The target was an acetyltransferase of the GNAT family from Flavobacteriaceae. Its site combined an acidic helix and adjoining loop with a strand and loop bearing aromatic side chains. The binder was an 83-residue helical minibinder.

Target sequence: MMVRLLETEHSKEAFEIIQAVVSQIRERNLDQWDELYPTQQIIINDISQQHAYGYFLDEKLVGYMALNEAYDVEYDEVPWKTTGKFLVVHRLSVHPNVQKVGVAKAMMQAVETIALENNYDCLRFDCFTKNDIANQFYQKLGFESPGNVFFRKGEFYCYEKQLR

Starting binder sequence: QRRRISEAERRRLAREYLARNVPDEVRYRESAFRAAMRLYERLREEFGDVIPLSALRAAVEERERLGLGRGGPVQQFLRALLQ

Predicted starting complex, target first:
């Protein structure tokens, strides 16, 4: 599988993906990420906690995400329909130079496999409401939105999918 | 050096802090207030009515380590309680 758990040596490349995505989405007038979040320290922490996964294409790291059970407390007010133990997807990023080649889809398919192999029953995450491309992508993958949350940058759709 | 805060005072401090530091978007302001109070309630469930400053500091640091709060006012409110 092209998706692998990241190691400390990948920290620089991982944060470079985040920076490239921030620059790309700023050109589309999306300001969901900035200097306050996600920081380089958050990426280092994701990796050291063994929460960080990367997608490798020809041995080059081109996709990043963190998977764990941590969630923002705003999730408590969301009318989630999924039940059981949930895994949360954070900071999913694909380098702009390799978008449209199916990396994000392959990463989300790997998330479902990882979740099932580790006894999770469902997935949960959120996406900035103004990011139409990402929202359409998640909807096509069969995620449903039970409600919204608000963070510093605005409103986010919550997404969920029951896996078993 | 423990700091004791009554329930009424906690609610007042949360609203006062959020009114100063959250943009004037009404839905966001109310969401941030509820999130701050819910997070504080979780700390009360774990530590009781008197939350040690060391426990509050640890909770704030853990949330930051995990990337929770996303640089937003709920996290800033928790840091304000440490002062």

All structures and binding changes came from computational prediction of each variant's interface, and none was measured.

In the starting model, binder helix 2 lay against target Phe150 and Val73, and its Arg27, Arg34 and Arg38 formed salt bridges with target Glu155, Glu77 and Asp76, respectively. From the loop after helix 3, binder Arg70 reached target Asp72 and Asp126. Every swap was made in the binder, and each variant was compared with the template, the best design up to that point.

## Variant 1: positions 26 and 42

The p.Val26Glu/p.Arg42Gln variant came out ahead in the prediction and became the template. In helix 2, binder Arg42 had hydrogen-bonded to target Tyr71, packed against Tyr71 and Val73, and paired with Asp76. The shorter, neutral glutamine only grazed Val73 and Asp76, while binder position 26 made no lasting contact in either form. The contacts therefore did not explain the gain.

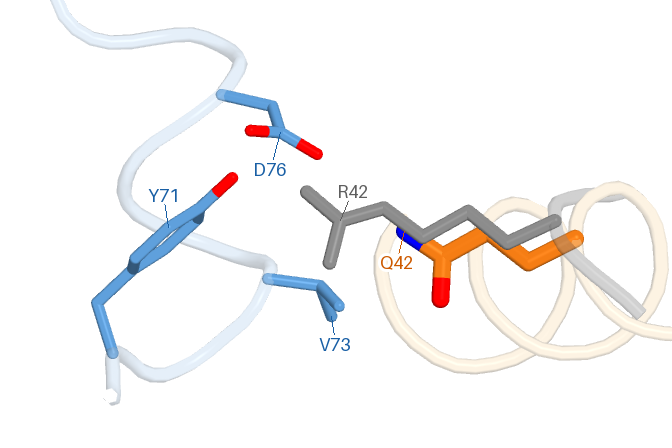
The p.Arg42Gln swap beside target Tyr71, Val73 and Asp76, with the old side chain gray, the new one orange and target residues blue. In every panel, a dashed line is a polar contact in that particular model; a bond that most other predictions lack is treated as absent in the text.

## Variant 2: positions 34 and 71

With p.Arg34His/p.Gly71Tyr, the modelled interaction became much weaker. Binder Arg34 had paired with target Glu77, and the backbone of binder Gly71 had hydrogen-bonded to target Arg152. The variant could not be placed reliably. A short, mostly neutral histidine may have failed to replace the salt bridge, or tyrosine may have crowded the loop.

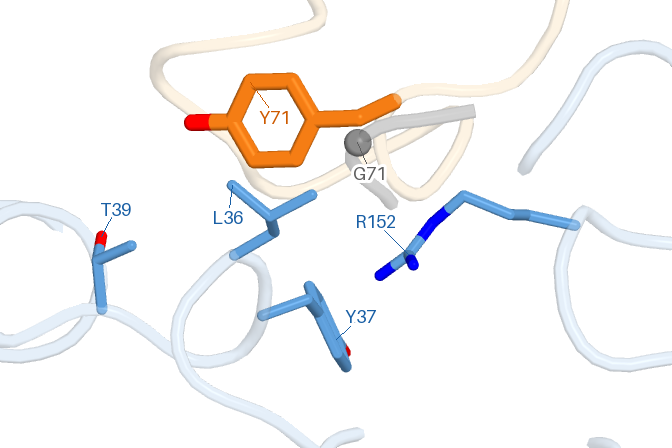
The p.Gly71Tyr swap with target Leu36, Tyr37, Thr39 and Arg152.

## Variant 3: positions 34 and 70

The p.Arg34His/p.Arg70Tyr pair fell far behind in the prediction. Binder His34 lost contact with target Glu77. Binder Tyr70 packed against target Tyr37, Phe151 and Phe156, but offered a hydrogen bond to Asp126 in place of the salt bridges to Asp72 and Asp126. Binder Gly71 also lost its bond to target Arg152. Aromatic packing apparently could not compensate for the combined loss of polar contacts.

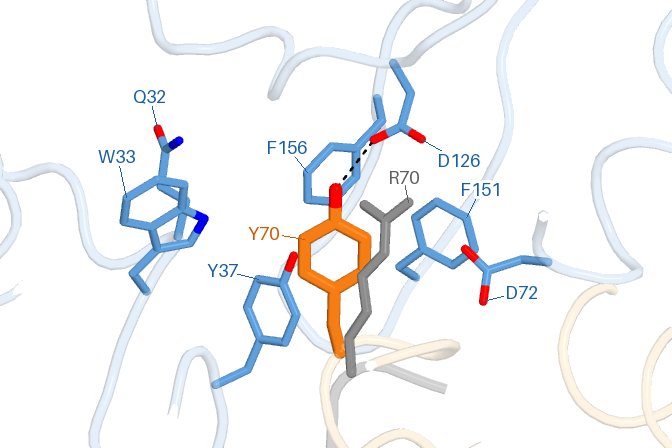
The p.Arg70Tyr swap among target Tyr37, Asp72, Asp126, Phe151 and Phe156.

## Variant 4: position 28

The p.Tyr28Glu swap left predicted binding about the same and was not kept. In the template, Tyr28 of binder helix 2 rested against target Phe150 and Gly154. Glutamate retained the Phe150 contact, suggesting that an aromatic ring was dispensable here.

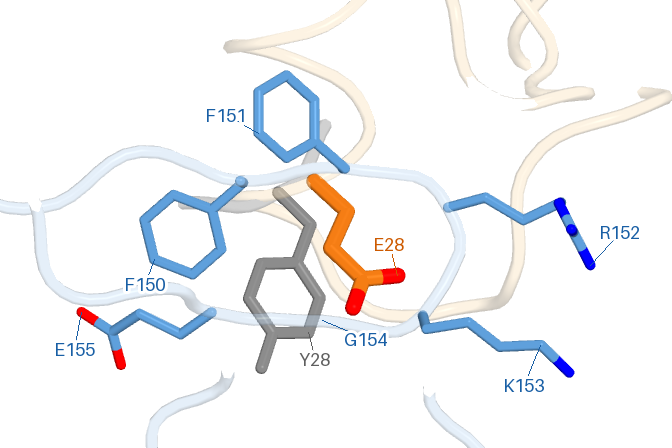
The p.Tyr28Glu swap beside the target segment from Phe150 to Glu155.

## Variant 5: position 66

The p.Leu66Pro variant was predicted to bind far more weakly. Leu66, in binder helix 3, had packed against target Ala70 and made a backbone hydrogen bond to target Arg91. No dependable pose emerged with proline, which lacks an amide hydrogen and may have distorted the helix where it led into the binding loop.

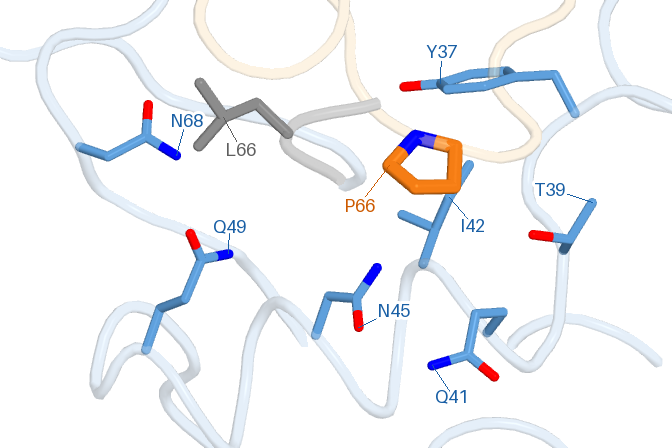
The p.Leu66Pro variant laid onto the template's pose, near target Ile42, Asn45, Gln49 and Asn68.

## Variant 6: positions 25, 73 and 76

The modelled interaction grew much stronger with p.Glu25Arg/p.Pro73Ile/p.Gln76Pro, and all three swaps entered the template. Binder Glu25, in a loop, had no stable partner, whereas the longer arginine hydrogen-bonded to the backbone of target Arg152. In binder helix 4, Pro73 and Gln76 had brushed target Arg152 and Leu36, respectively, and their replacements made no persistent contact.

Elsewhere, binder Ser31 gained a hydrogen bond to the backbone of target Phe150, and binder Arg63 a salt bridge to target Asp72. The bonds to the target backbone may have seated the binder better, although no single swap could be credited.

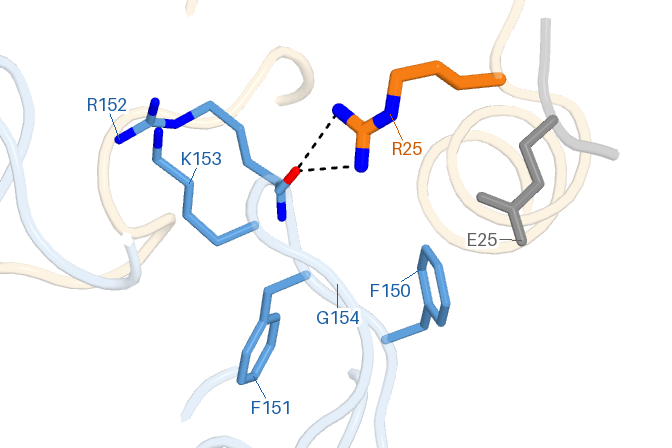
The p.Glu25Arg swap near target Phe150 to Gly154, with the old binder laid onto the new pose.

## Variant 7: positions 28, 65 and 68

The p.Tyr28Phe/p.Arg65Ala/p.Leu68Ser variant came out far behind in the prediction, and its placement was uncertain. Binder Tyr28 had lain against target Phe150 to Arg152, binder Arg65 against target Asn45, and binder Leu68 across target Ala70 to Asp72. Since position 28 had earlier tolerated glutamate, lost packing from the smaller side chains in helix 3 and the following loop seemed the likelier cause.

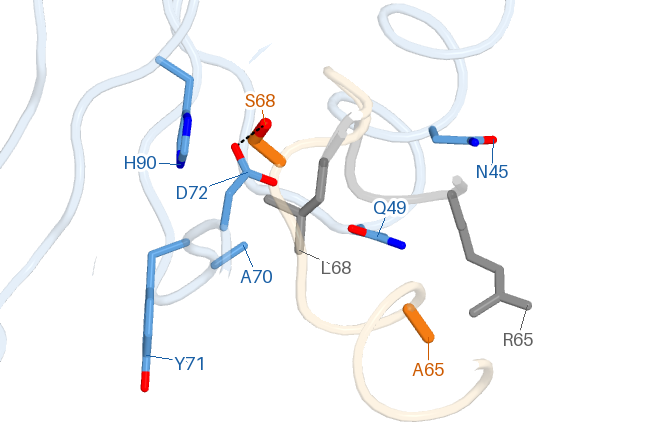
The p.Arg65Ala/p.Leu68Ser swaps with target Asn45, Gln49, Ala70, Tyr71 and Asp72.

## Variant 8: positions 35 and 70

Predicted binding weakened sharply with p.Ala35Glu/p.Arg70Lys. Ala35, in binder helix 2, had packed against target Glu74. Glutamate instead touched target Val73 and brought a like charge close to Glu74. Binder Lys70 preserved arginine's packing and salt bridges but lost the backbone bond to target Arg152, while binder Arg38 gained a bridge to target Glu77. Repulsion at position 35 was a plausible cause, though the lysine's effect was not isolated.

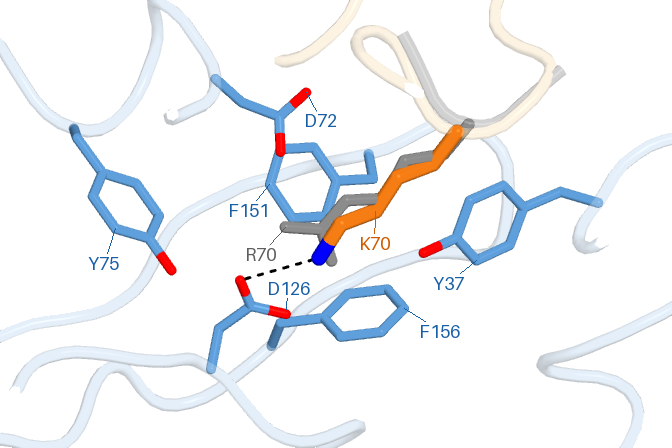
The p.Arg70Lys swap among target Tyr37, Asp72, Asp126 and Phe151.

## Variant 9: positions 46 and 51

The p.Glu46Arg/p.Ile51Leu variant was roughly level in the prediction, so the template stood. Neither position, in helix 2 and the next loop, engaged the target before or after. The bridge from binder Arg63 to target Asp72 disappeared without evident cost.

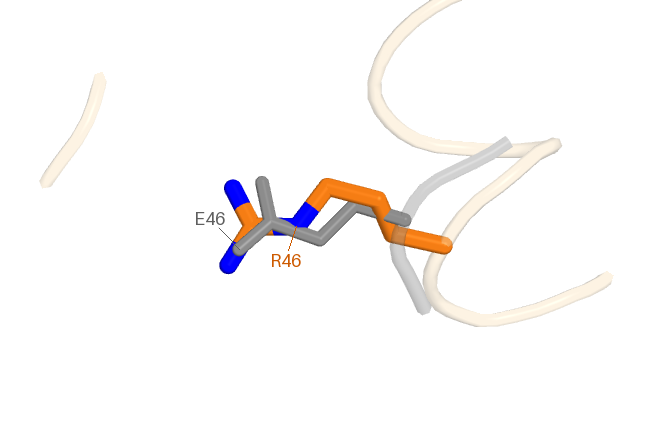
The p.Glu46Arg swap, with no target residue close enough to draw.

## Variant 10: positions 7 and 72

The p.Glu7Arg/p.Gly72Asp swaps made the modelled interaction far weaker. Position 7, in helix 1, had no steady partner either way. In the loop, binder Gly72 had skimmed target Arg152, and aspartate placed a negative charge near target Glu74. Binder Arg27, Tyr28 and Arg63 lost their respective contacts with target Glu155, Phe150 and Asp72, suggesting that local repulsion had unsettled the wider interface.

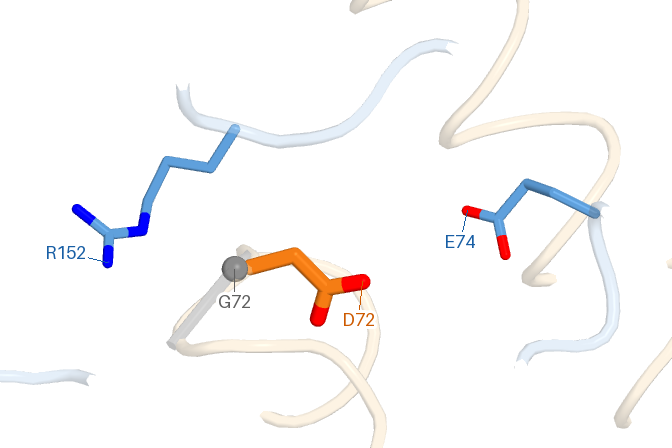
The p.Gly72Asp swap with target Glu74 and Arg152.

## Variant 11: positions 67 and 70

A binder carrying p.Gly67Met/p.Arg70Tyr was predicted to bind much more weakly and yielded no trustworthy pose. Binder Gly67 had lightly touched target Tyr37, Ile42 and Arg91, perhaps leaving little room for methionine. As in variant 3, tyrosine removed the charge that had paired with target Asp72 and Asp126. Either loop swap could have been responsible.

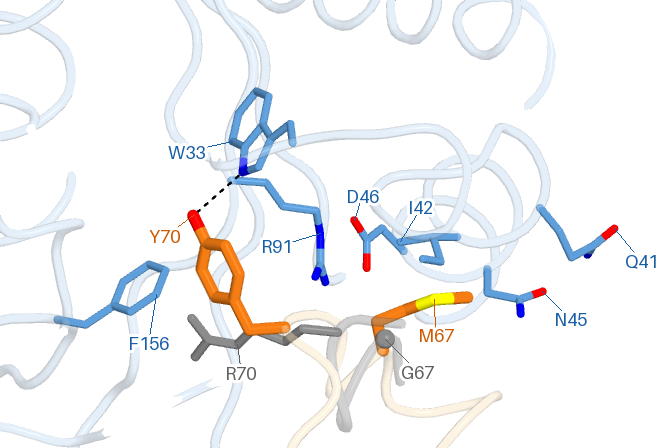
The p.Gly67Met/p.Arg70Tyr swaps with target Trp33, Ile42, Arg91 and Phe156.

## Variant 12: position 53

The prediction hardly moved with p.Leu53Glu, which was not carried forward. Consistent with this, neither leucine nor glutamate at this helix 3 position held a contact with the target.

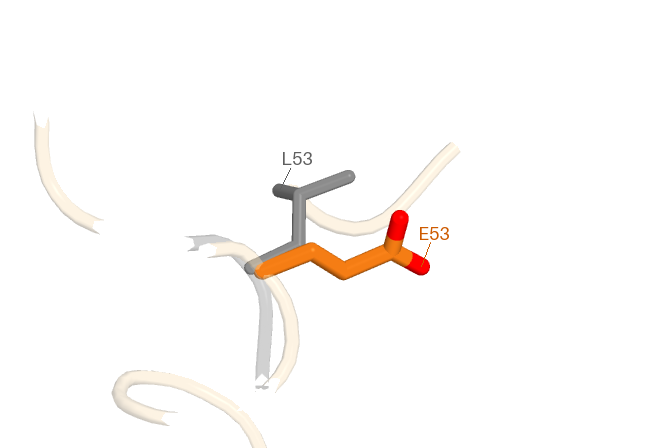
The p.Leu53Glu swap, with no target residue in drawing range.

## Variant 13: position 11

With p.Arg11Glu, modelled binding was essentially unchanged and the template was retained. Neither residue at this helix 1 position engaged the target. Binder Arg63 lost its bridge to target Asp72, and binder Arg70 its backbone bond to target Arg152, implying that neither contact was essential.

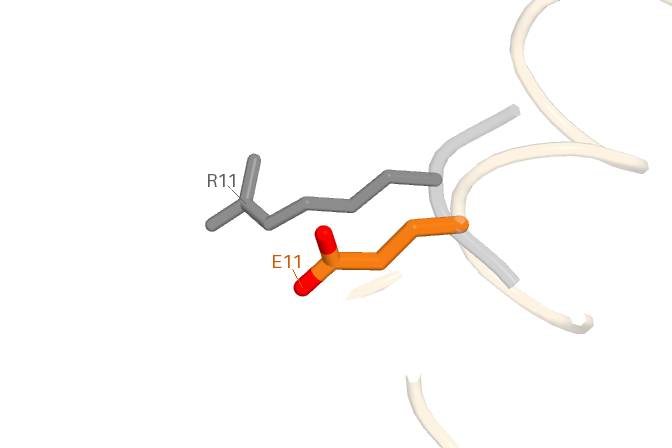
The p.Arg11Glu swap, with no target residue near enough to show.

## Variant 14: position 10

The p.Arg10Phe variant was predicted to bind more tightly and became the template. Position 10, in helix 1, made no stable target contact before or after. Binder Arg65 gained a backbone hydrogen bond to target Gln49 and ceased packing against Asn45, and the contacts lost in variant 13 were lost again. The benefit was presumably indirect, as these shifts did not clearly account for it.

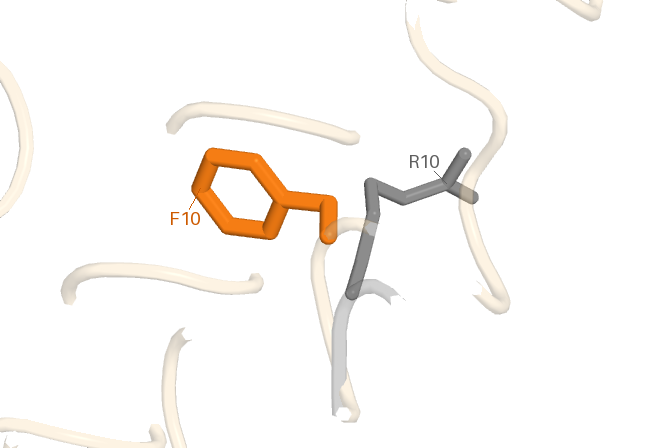
The p.Arg10Phe swap, too distant for any target residue to be drawn.

## Variant 15: positions 38, 67 and 71

The p.Arg38Glu/p.Gly67Met/p.Gly71Ala variant dropped far behind in the prediction and had no reliable pose. Binder Arg38 had packed against target Val73 and paired with Asp76, which a glutamate would be expected to repel. Binder Gly67 had grazed target Tyr37, Ile42 and Arg91, and binder Gly71 had bonded to target Arg152. Added side chains may have strained this loop, but the effects could not be separated.

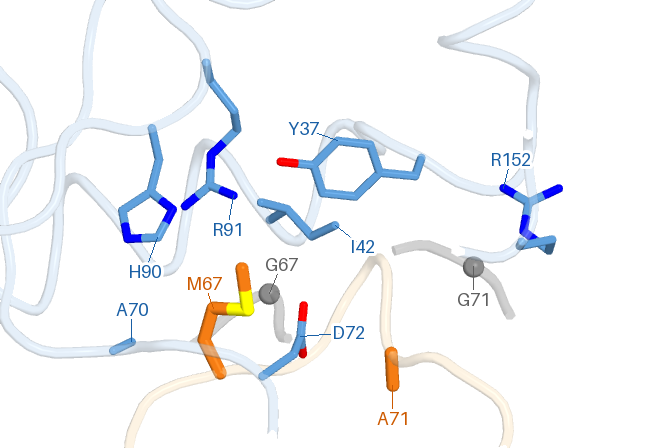
The p.Gly67Met/p.Gly71Ala swaps with target Tyr37, Ile42, Arg91 and Arg152.

## The resulting design and the preferences of the site

The best design, variant 14, carried p.Arg10Phe/p.Glu25Arg/p.Val26Glu/p.Arg42Gln/p.Pro73Ile/p.Gln76Pro. It was predicted to bind far more tightly than the starting binder, through a confidently modelled interface.

Final binder sequence: QRRRISEAEFRRLAREYLARNVPDRERYRESAFRAAMRLYEQLREEFGDVIPLSALRAAVEERERLGLGRGGIVQPFLRALLQ

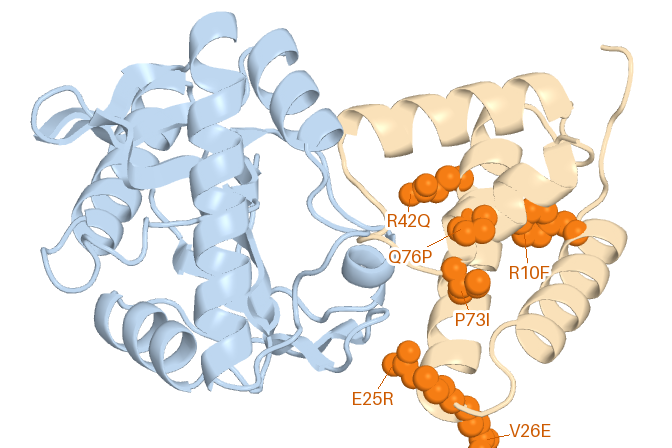
The final complex, with the target pale blue, the binder pale orange and side chains that differ from the start as orange spheres.

The predictions favored long, positive side chains facing the target's acids: binder Arg27, Arg34 and Arg38 opposite target Glu155, Glu77 and Asp76, and binder Arg70 opposite target Asp72 and Asp126. In the best model, binder Arg25 and Ser31 supplied hydrogen bonds to the target backbone at Arg152 and Phe150. Nonpolar packing on the target stretch from Ala70 to Glu74 came from the binder's small Ala35 and its Leu39, Leu66 and Leu68, while binder Arg65, Gly69 and Gly71 bonded through their backbones. The binder's ring at 28 and charge at 42 appeared dispensable, and Phe10 helped without a direct contact.

The predictions disfavored proline at binder position 66. On the less direct evidence of combined swaps, they also argued against acids at binder positions 35, 38 and 72, replacing Arg34 or Arg70, shortening Arg65 or Leu68, and adding bulk at Gly67 or Gly71.